# Reshaping a minibinder against elongation factor 1-beta

The binder covered a patch of strands and adjoining loops on elongation factor 1-beta from the Asgard group. This surface combined a pair of neighboring phenylalanines with charged side chains, small serines and a loop containing proline.

Target sequence: MGEVLLVYEIRPETPEVTPKRLEELVRSKLPENVQMQDNPEEKPLFFGLVGIIGQFIIPEEDGAQDNLEDILNSIEEVSSIQMTFVTRL

Starting minibinder, 64 residues long: SAAERREILENFQEETRQAIRENGDTAEMLRLARNYVEYNRDKLPPETRRKMLAFLDALERAAQ

Backbone model:
Amino acid sequence: MGEVLLVYEIRPETPEVTPKRLEELVRSKLPENVQMQDNPEEKPLFFGLVGIIGQFIIPEEDGAQDNLEDILNSIEEVSSIQMTFVTRL
Amino acid sequence: SAAERREILENFQEETRQAIRENGDTAEMLRLARNYVEYNRDKLPPETRRKMLAFLDALERAAQ
């Protein structure tokens, strides 16, 4: 059973949502079979927003990526996400 | 000053165009730009705010 590394730019809704808060919110929602790398890079975006670059390891299974995206998009403080890289491990 | 207000507007316009070019999702970038204007409504000079909104309206029309 393989694993997939997914990399997402995770954008906050407002400048008051800090990179650290974004990370806390994301980690609070992840299922056990999803690993998020430590110390995600902070990325200044636009309009005073600072996002994070989240790196996730998930099982190579049908629907696992869609489920991760659904979880990330469910967070009220997250405005949007964009996958920037994906690879099989 | 008038020069400072012009610079604020011009920086916003360029940032908006760059965000659209780099991310390709015009509707989402315009939404975030409008959120910025609303978030800062009490800090922006009124004429600058009006011009920012007019600029975003024009970009939205051009994208349709």

Helices 1 and 2 of the binder both met the target's F46 and F47. Helix 1 also reached target R11, while helix 2 extended to S80 and to the loop running from E13 to E16. All structures and effects on binding described here came from a model's prediction and assessment of the interface, not from measurement. Each mutant was compared with the working design, meaning the best sequence up to that point, and a substitution was kept only if it ranked higher.

## R31K

Binder R31, on helix 2, formed a salt bridge with target E13. Changing it to lysine preserved the positive charge, and the mutant was predicted to bind worse.

K31 lost the salt bridge and only grazed target S79, although binder Y39 gained a contact with target T14. Lysine's compact amine was probably an imperfect replacement for arginine's broad guanidinium group, which offers more ways to form hydrogen bonds. R31 stayed.

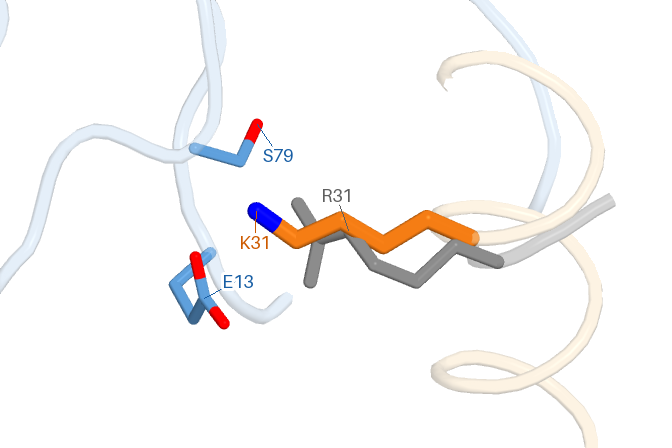
R31K near target E13 and S79, with the old side chain in gray, the new one in orange and the target's residues in blue. Here and below, any dashes link polar atoms that lie close in one sampled model; the discussion ignores those that don't recur across predictions.

## E28L

On helix 2, binder E28 lay against target S80 and formed a hydrogen bond with it. With leucine in its place, the mutant ranked far higher.

L28 itself made only light contact with target S79 and S80. Nearby, binder L32 gained contacts with target E13 and S79 while leaving F46, and binder N35 formed a hydrogen bond to the backbone of E13. Binder Y39 lost its hydrogen bond to target E16. Removing a carboxylate that was costly to shield from water may have helped helix 2 settle against the target. E28L entered the working design.

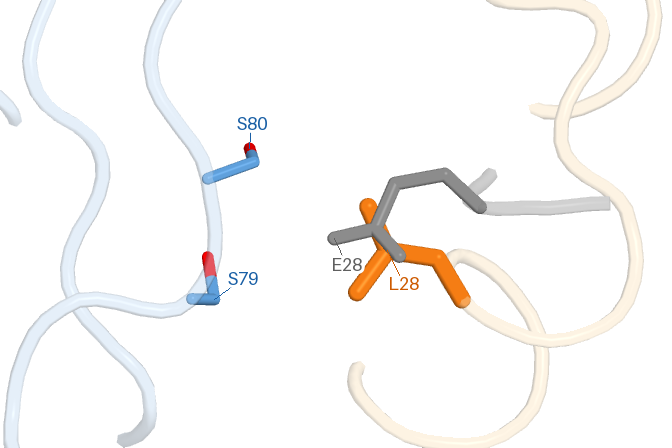
E28L beside target S79 and S80.

## Y39Q

Binder Y39, farther along helix 2, rested against the target loop at T14, P15 and E16. Substituting glutamine was computed to be unfavorable.

Q39 merely brushed those residues. Binder L32 also lost touch with target E13, and binder N35 lost its contact with T14 and its bond to the E13 backbone. Aromatic rings often fit well against proline, and a flexible polar side chain probably could not supply the same broad surface.

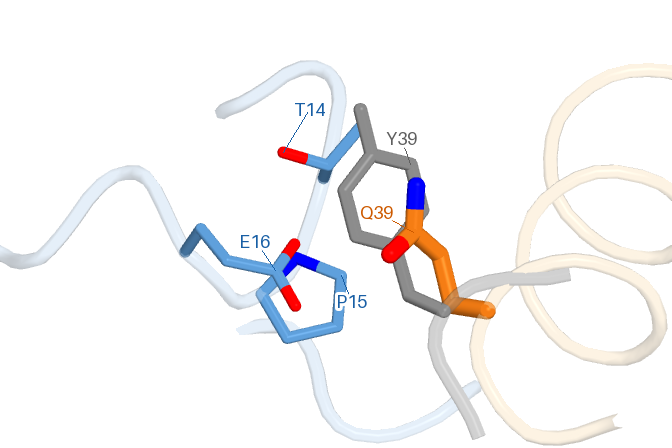
Y39Q with target T14, P15 and E16.

## L32A

From helix 2, binder L32 touched target E13, F47, L49 and S79. Trimming it to alanine gave a mutant expected to be a much weaker binder.

The binder shifted on the target, bringing A32 against F46, F47 and L49. New contacts appeared, including a hydrogen bond from binder D25 to target S80, but binder E15 lost its packing against F46, and binder T16 and A19 lost theirs against F47. Leucine's bulk seemed to fill a central space and set how both helices sat.

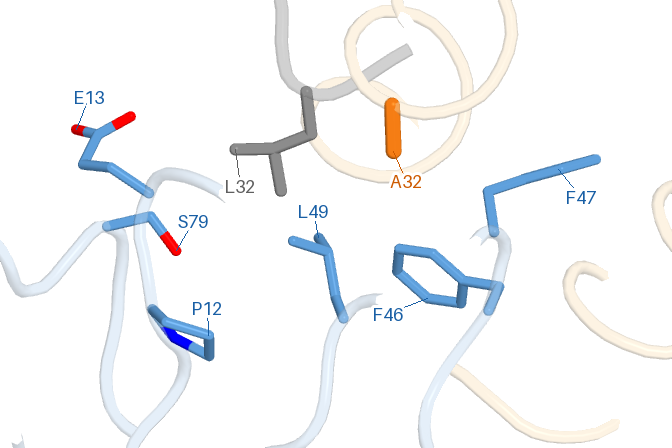
L32A among target E13, F46, F47, L49 and S79.

## R31Q

Glutamine, polar but uncharged, replaced the helix 2 arginine that paired with target E13. This mutant ranked far lower than the working design.

The binder could not be placed reliably on the target, so its new contacts were unknown. Together with the lysine result, this suggested that both the charge and the shape of arginine mattered.

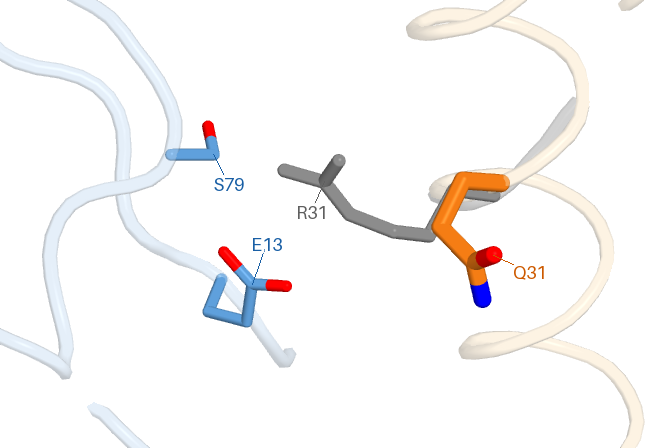
R31Q with target E13 and S79.

## A33Y

Binder A33 presented its methyl group from helix 2 to target F47. With tyrosine at this position, the mutant was predicted to bind far worse.

No trustworthy arrangement of the complex emerged. A plausible explanation was crowding: alanine left room for the target's ring, and tyrosine would have competed for that space. A small interface residue can be valuable precisely because it is small.

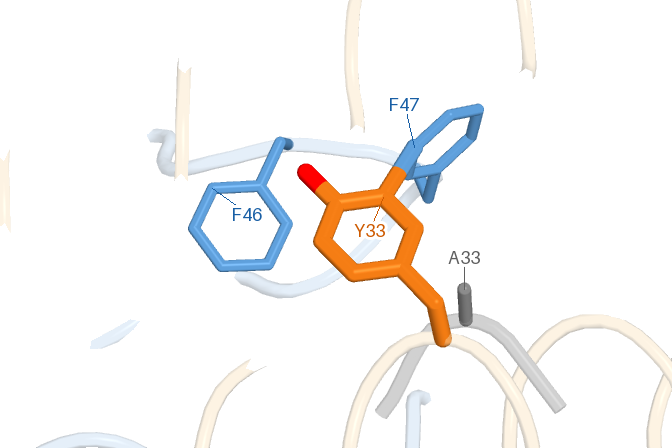
A33Y with target F46 and F47.

## N35Y

Binder N35, on helix 2, formed hydrogen bonds with target E13, including its backbone, and lay against T14. Exchanging it for tyrosine was expected to hurt binding greatly.

The modelled complex was too uncertain for its contacts to be read. A short amide can approach a loop backbone closely, and the much larger ring probably did not fit in the same place.

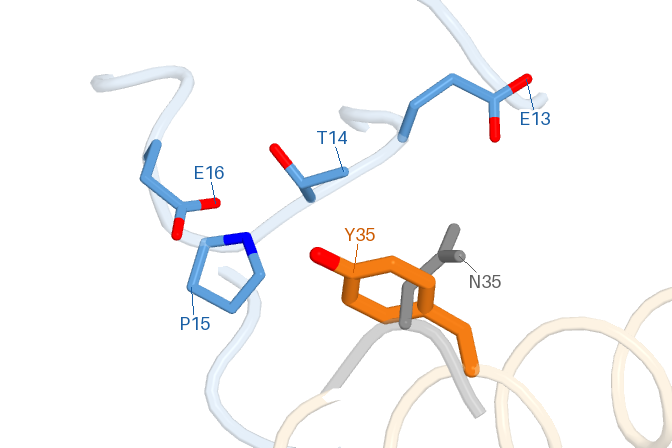
N35Y with target E13, T14, P15 and E16.

## E15I

On helix 1, binder E15 ran alongside target F46 and F47 and formed a hydrogen bond to the F47 backbone. The isoleucine mutant ranked lower.

I15 still touched F47, but the hydrogen bond and the F46 contact were gone. Glutamate apparently did double duty, laying its carbon stem against the phenylalanines while its tip engaged the backbone. A purely hydrophobic side chain could do only part of that job.

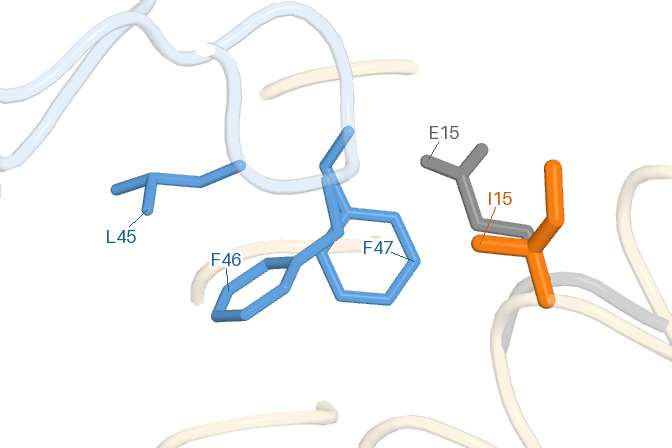
E15I near target L45, F46 and F47.

## Y36F

Binder Y36, on helix 2, contacted target F47. Replacing it with phenylalanine removed only the hydroxyl group, and predicted binding was essentially unchanged.

F36 met F47 as the tyrosine had, suggesting that the ring supplied the useful interaction. With no clear gain, the working design kept Y36.

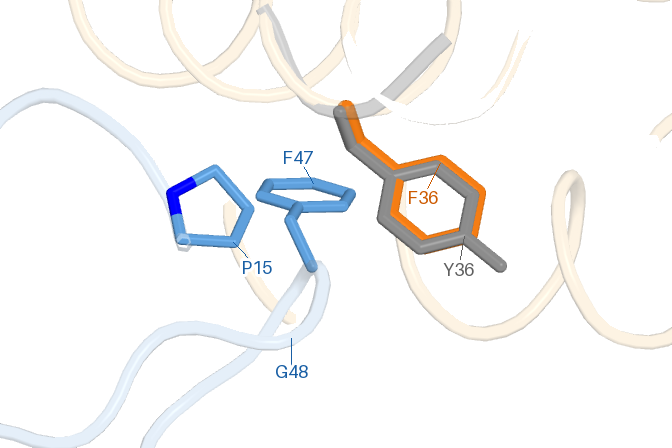
Y36F with target P15, F47 and G48.

## R31K in the presence of L28

Lysine again replaced the helix 2 arginine that bridged to target E13, this time in the design carrying L28. The substitution was computed to be strongly unfavorable.

Here K31 kept the salt bridge, while binder A19 lost contact with target F46. Those contacts did not explain so large a drop. They did suggest that a salt bridge alone was insufficient, and that the particular geometry of arginine counted.

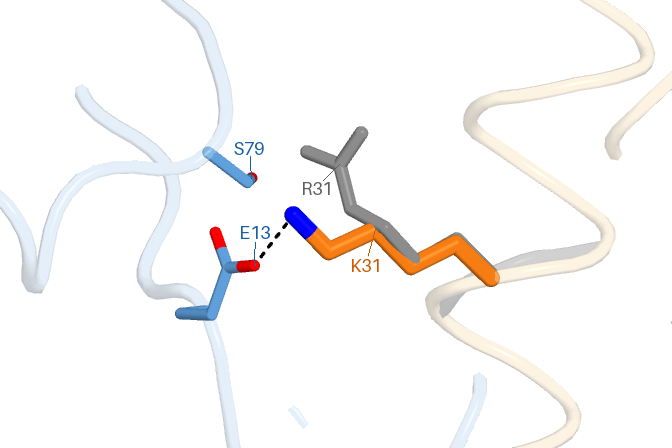
R31K with target E13 and S79.

## Y39L

Leucine offered a branched hydrophobic alternative to binder Y39, which lay along target T14, P15 and E16. The mutant was expected to be a weaker binder.

L39 reached only P15, and binder N35 lost its hydrogen bonds to target E13 and its contact with T14. Since glutamine had also fallen short, the length and flat face of tyrosine seemed to matter more than either polarity or hydrophobicity alone.

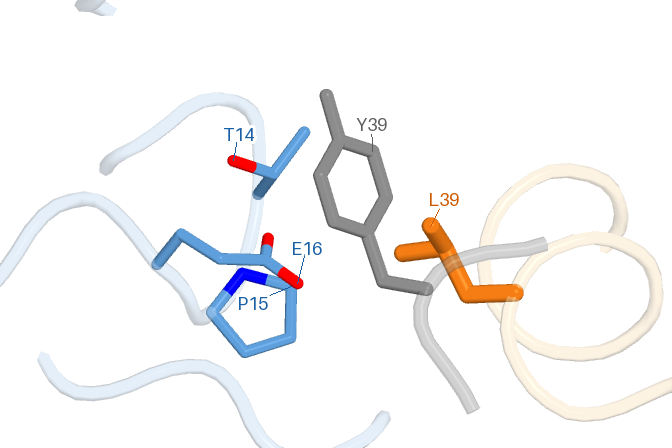
Y39L beside target T14, P15 and E16.

## T16F

Binder T16, on helix 1, touched target F47. Enlarging it to phenylalanine lowered the design's rank.

F16 contacted the same target residue and found no new partner. The contacts left the decline unexplained, although another ring may have been awkward to accommodate around the already well surrounded F47.

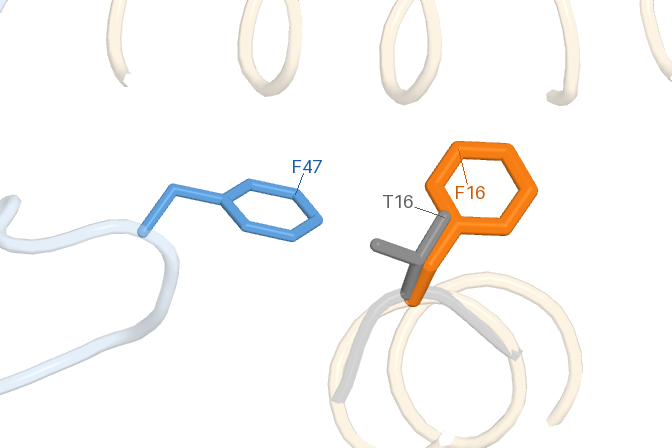
T16F next to target F47.

## A33F

Phenylalanine replaced binder A33, the small helix 2 residue that sat against target F47. The substitution was expected to hurt binding severely.

As with tyrosine, the binder's position on the target could not be predicted with any certainty. Both rings fared poorly, with or without a hydroxyl group, which pointed to bulk as the likely problem.

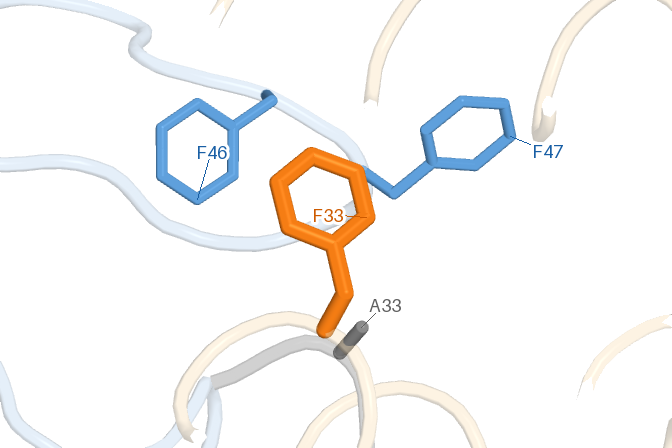
A33F with target F46 and F47.

## E15G

Glycine removed the side chain of binder E15, which had contacted target F46 and F47 and bonded to the F47 backbone. The mutant was predicted to bind worse.

G15 made no consistent contact with the target. As with isoleucine, losing glutamate's combination of packing and hydrogen bonding was the likely cost. Glycine's flexibility may also have made helix 1 less stable.

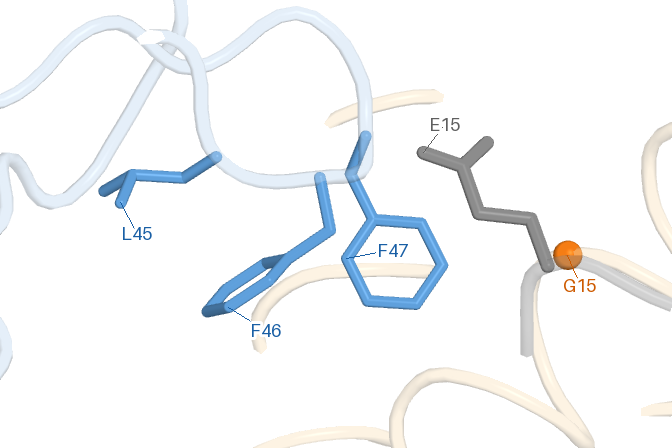
E15G with target L45, F46 and F47.

## N23V

Binder N23, on helix 1, formed a hydrogen bond with R11 on a target strand. Valine, similar in size but nonpolar, was computed to be favorable there.

V23 nestled against both R11 and F46 of the target. Arginine has a hydrocarbon stem as well as a charged tip, and covering nonpolar surface here probably outweighed the hydrogen bond. The gain came even though binder N35 lost its bonds to target E13 and its contact with T14, implying that these were dispensable. N23V joined E28L in the working design.

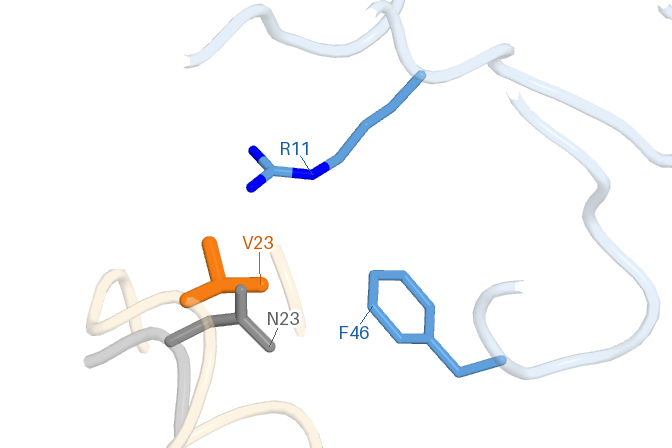
N23V with target R11 and F46.

## M29I

From helix 2, binder M29 leaned against target F46. When isoleucine took its place, the mutant was predicted to bind better.

I29 touched both F46 and F47, while binder T16 and A19 gave up their contacts with F47. The branched, less flexible side chain may have matched the pair of rings more closely and lost less freedom on binding than methionine. M29I was carried forward.

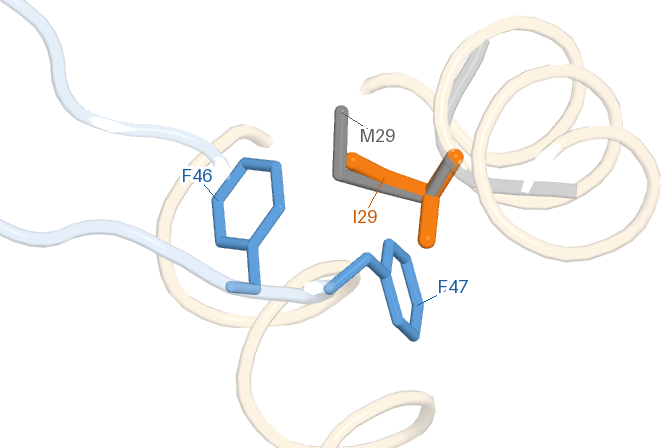
M29I beside target F46 and F47.

## V23N

With I29 in place, binder V23, which contacted target R11 and F46, was returned to the original asparagine. The mutant ranked far lower.

N23 recovered its hydrogen bond to R11 but did not pack against F46. Other contacts also returned, linking binder T16 to target F47, L32 to F46 and N35 to the E13 backbone, yet they did not compensate. The comparison in both directions supported a preference for nonpolar packing at this helix 1 position, and V23 stayed.

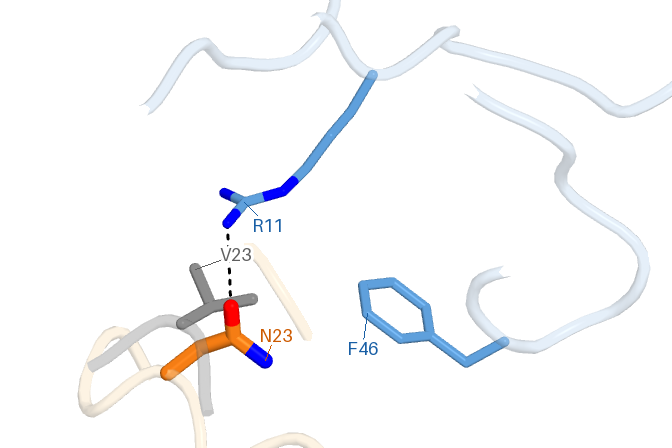
V23N with target R11 and F46.

## The final design: N23V, E28L and M29I

The best design overall carried N23V, E28L and M29I. It ranked far higher than the starting minibinder, and its interface was predicted with confidence.

Final sequence: SAAERREILENFQEETRQAIREVGDTALILRLARNYVEYNRDKLPPETRRKMLAFLDALERAAQ

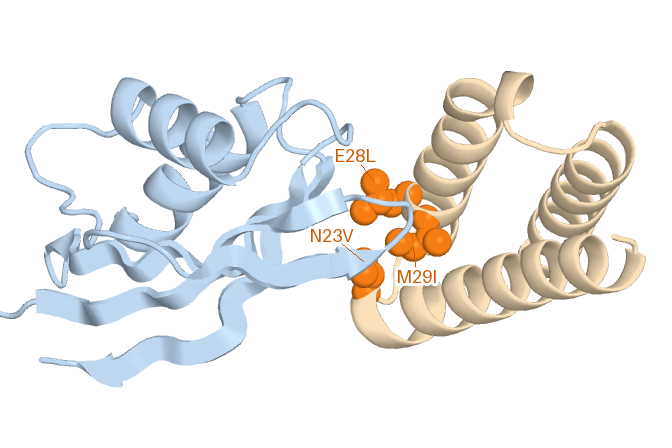
The whole final complex, with the target in pale blue, the binder in pale orange and the side chains changed by N23V, E28L and M29I as orange spheres.

## What this target wants from a binder

The predictions favored a close, largely nonpolar fit around target F46 and F47, which binder F12, E15, A19, V23, I29, L32, A33 and Y36 surrounded in the final design. Branched hydrophobic side chains did well: valine at binder position 23 against target R11 and F46, isoleucine at 29 across both rings, and leucine at 32 against F47, L49 and S79. At position 28, beside the target's serines, leucine was strongly preferred to glutamate. Position 36 accepted either tyrosine or phenylalanine.

Around that core, the predictions favored particular side chains with polar tips. These were arginine at binder position 31 for the salt bridge to target E13, glutamate at 15 for the backbone of target F47, and tyrosine at 39 to reach the loop at E16. Binder E22 also paired with target K43 in the final design, though no mutant tested its contribution.

The changes to avoid, by these predictions, were large rings at binder positions 16, 33 and 35, shrinking L32, and giving up R31, E15 or Y39. Extra hydrogen bonds did not by themselves raise a design's rank: at positions 23 and 28, a nonpolar side chain was computed to be more favorable than the hydrogen bonding residue it replaced.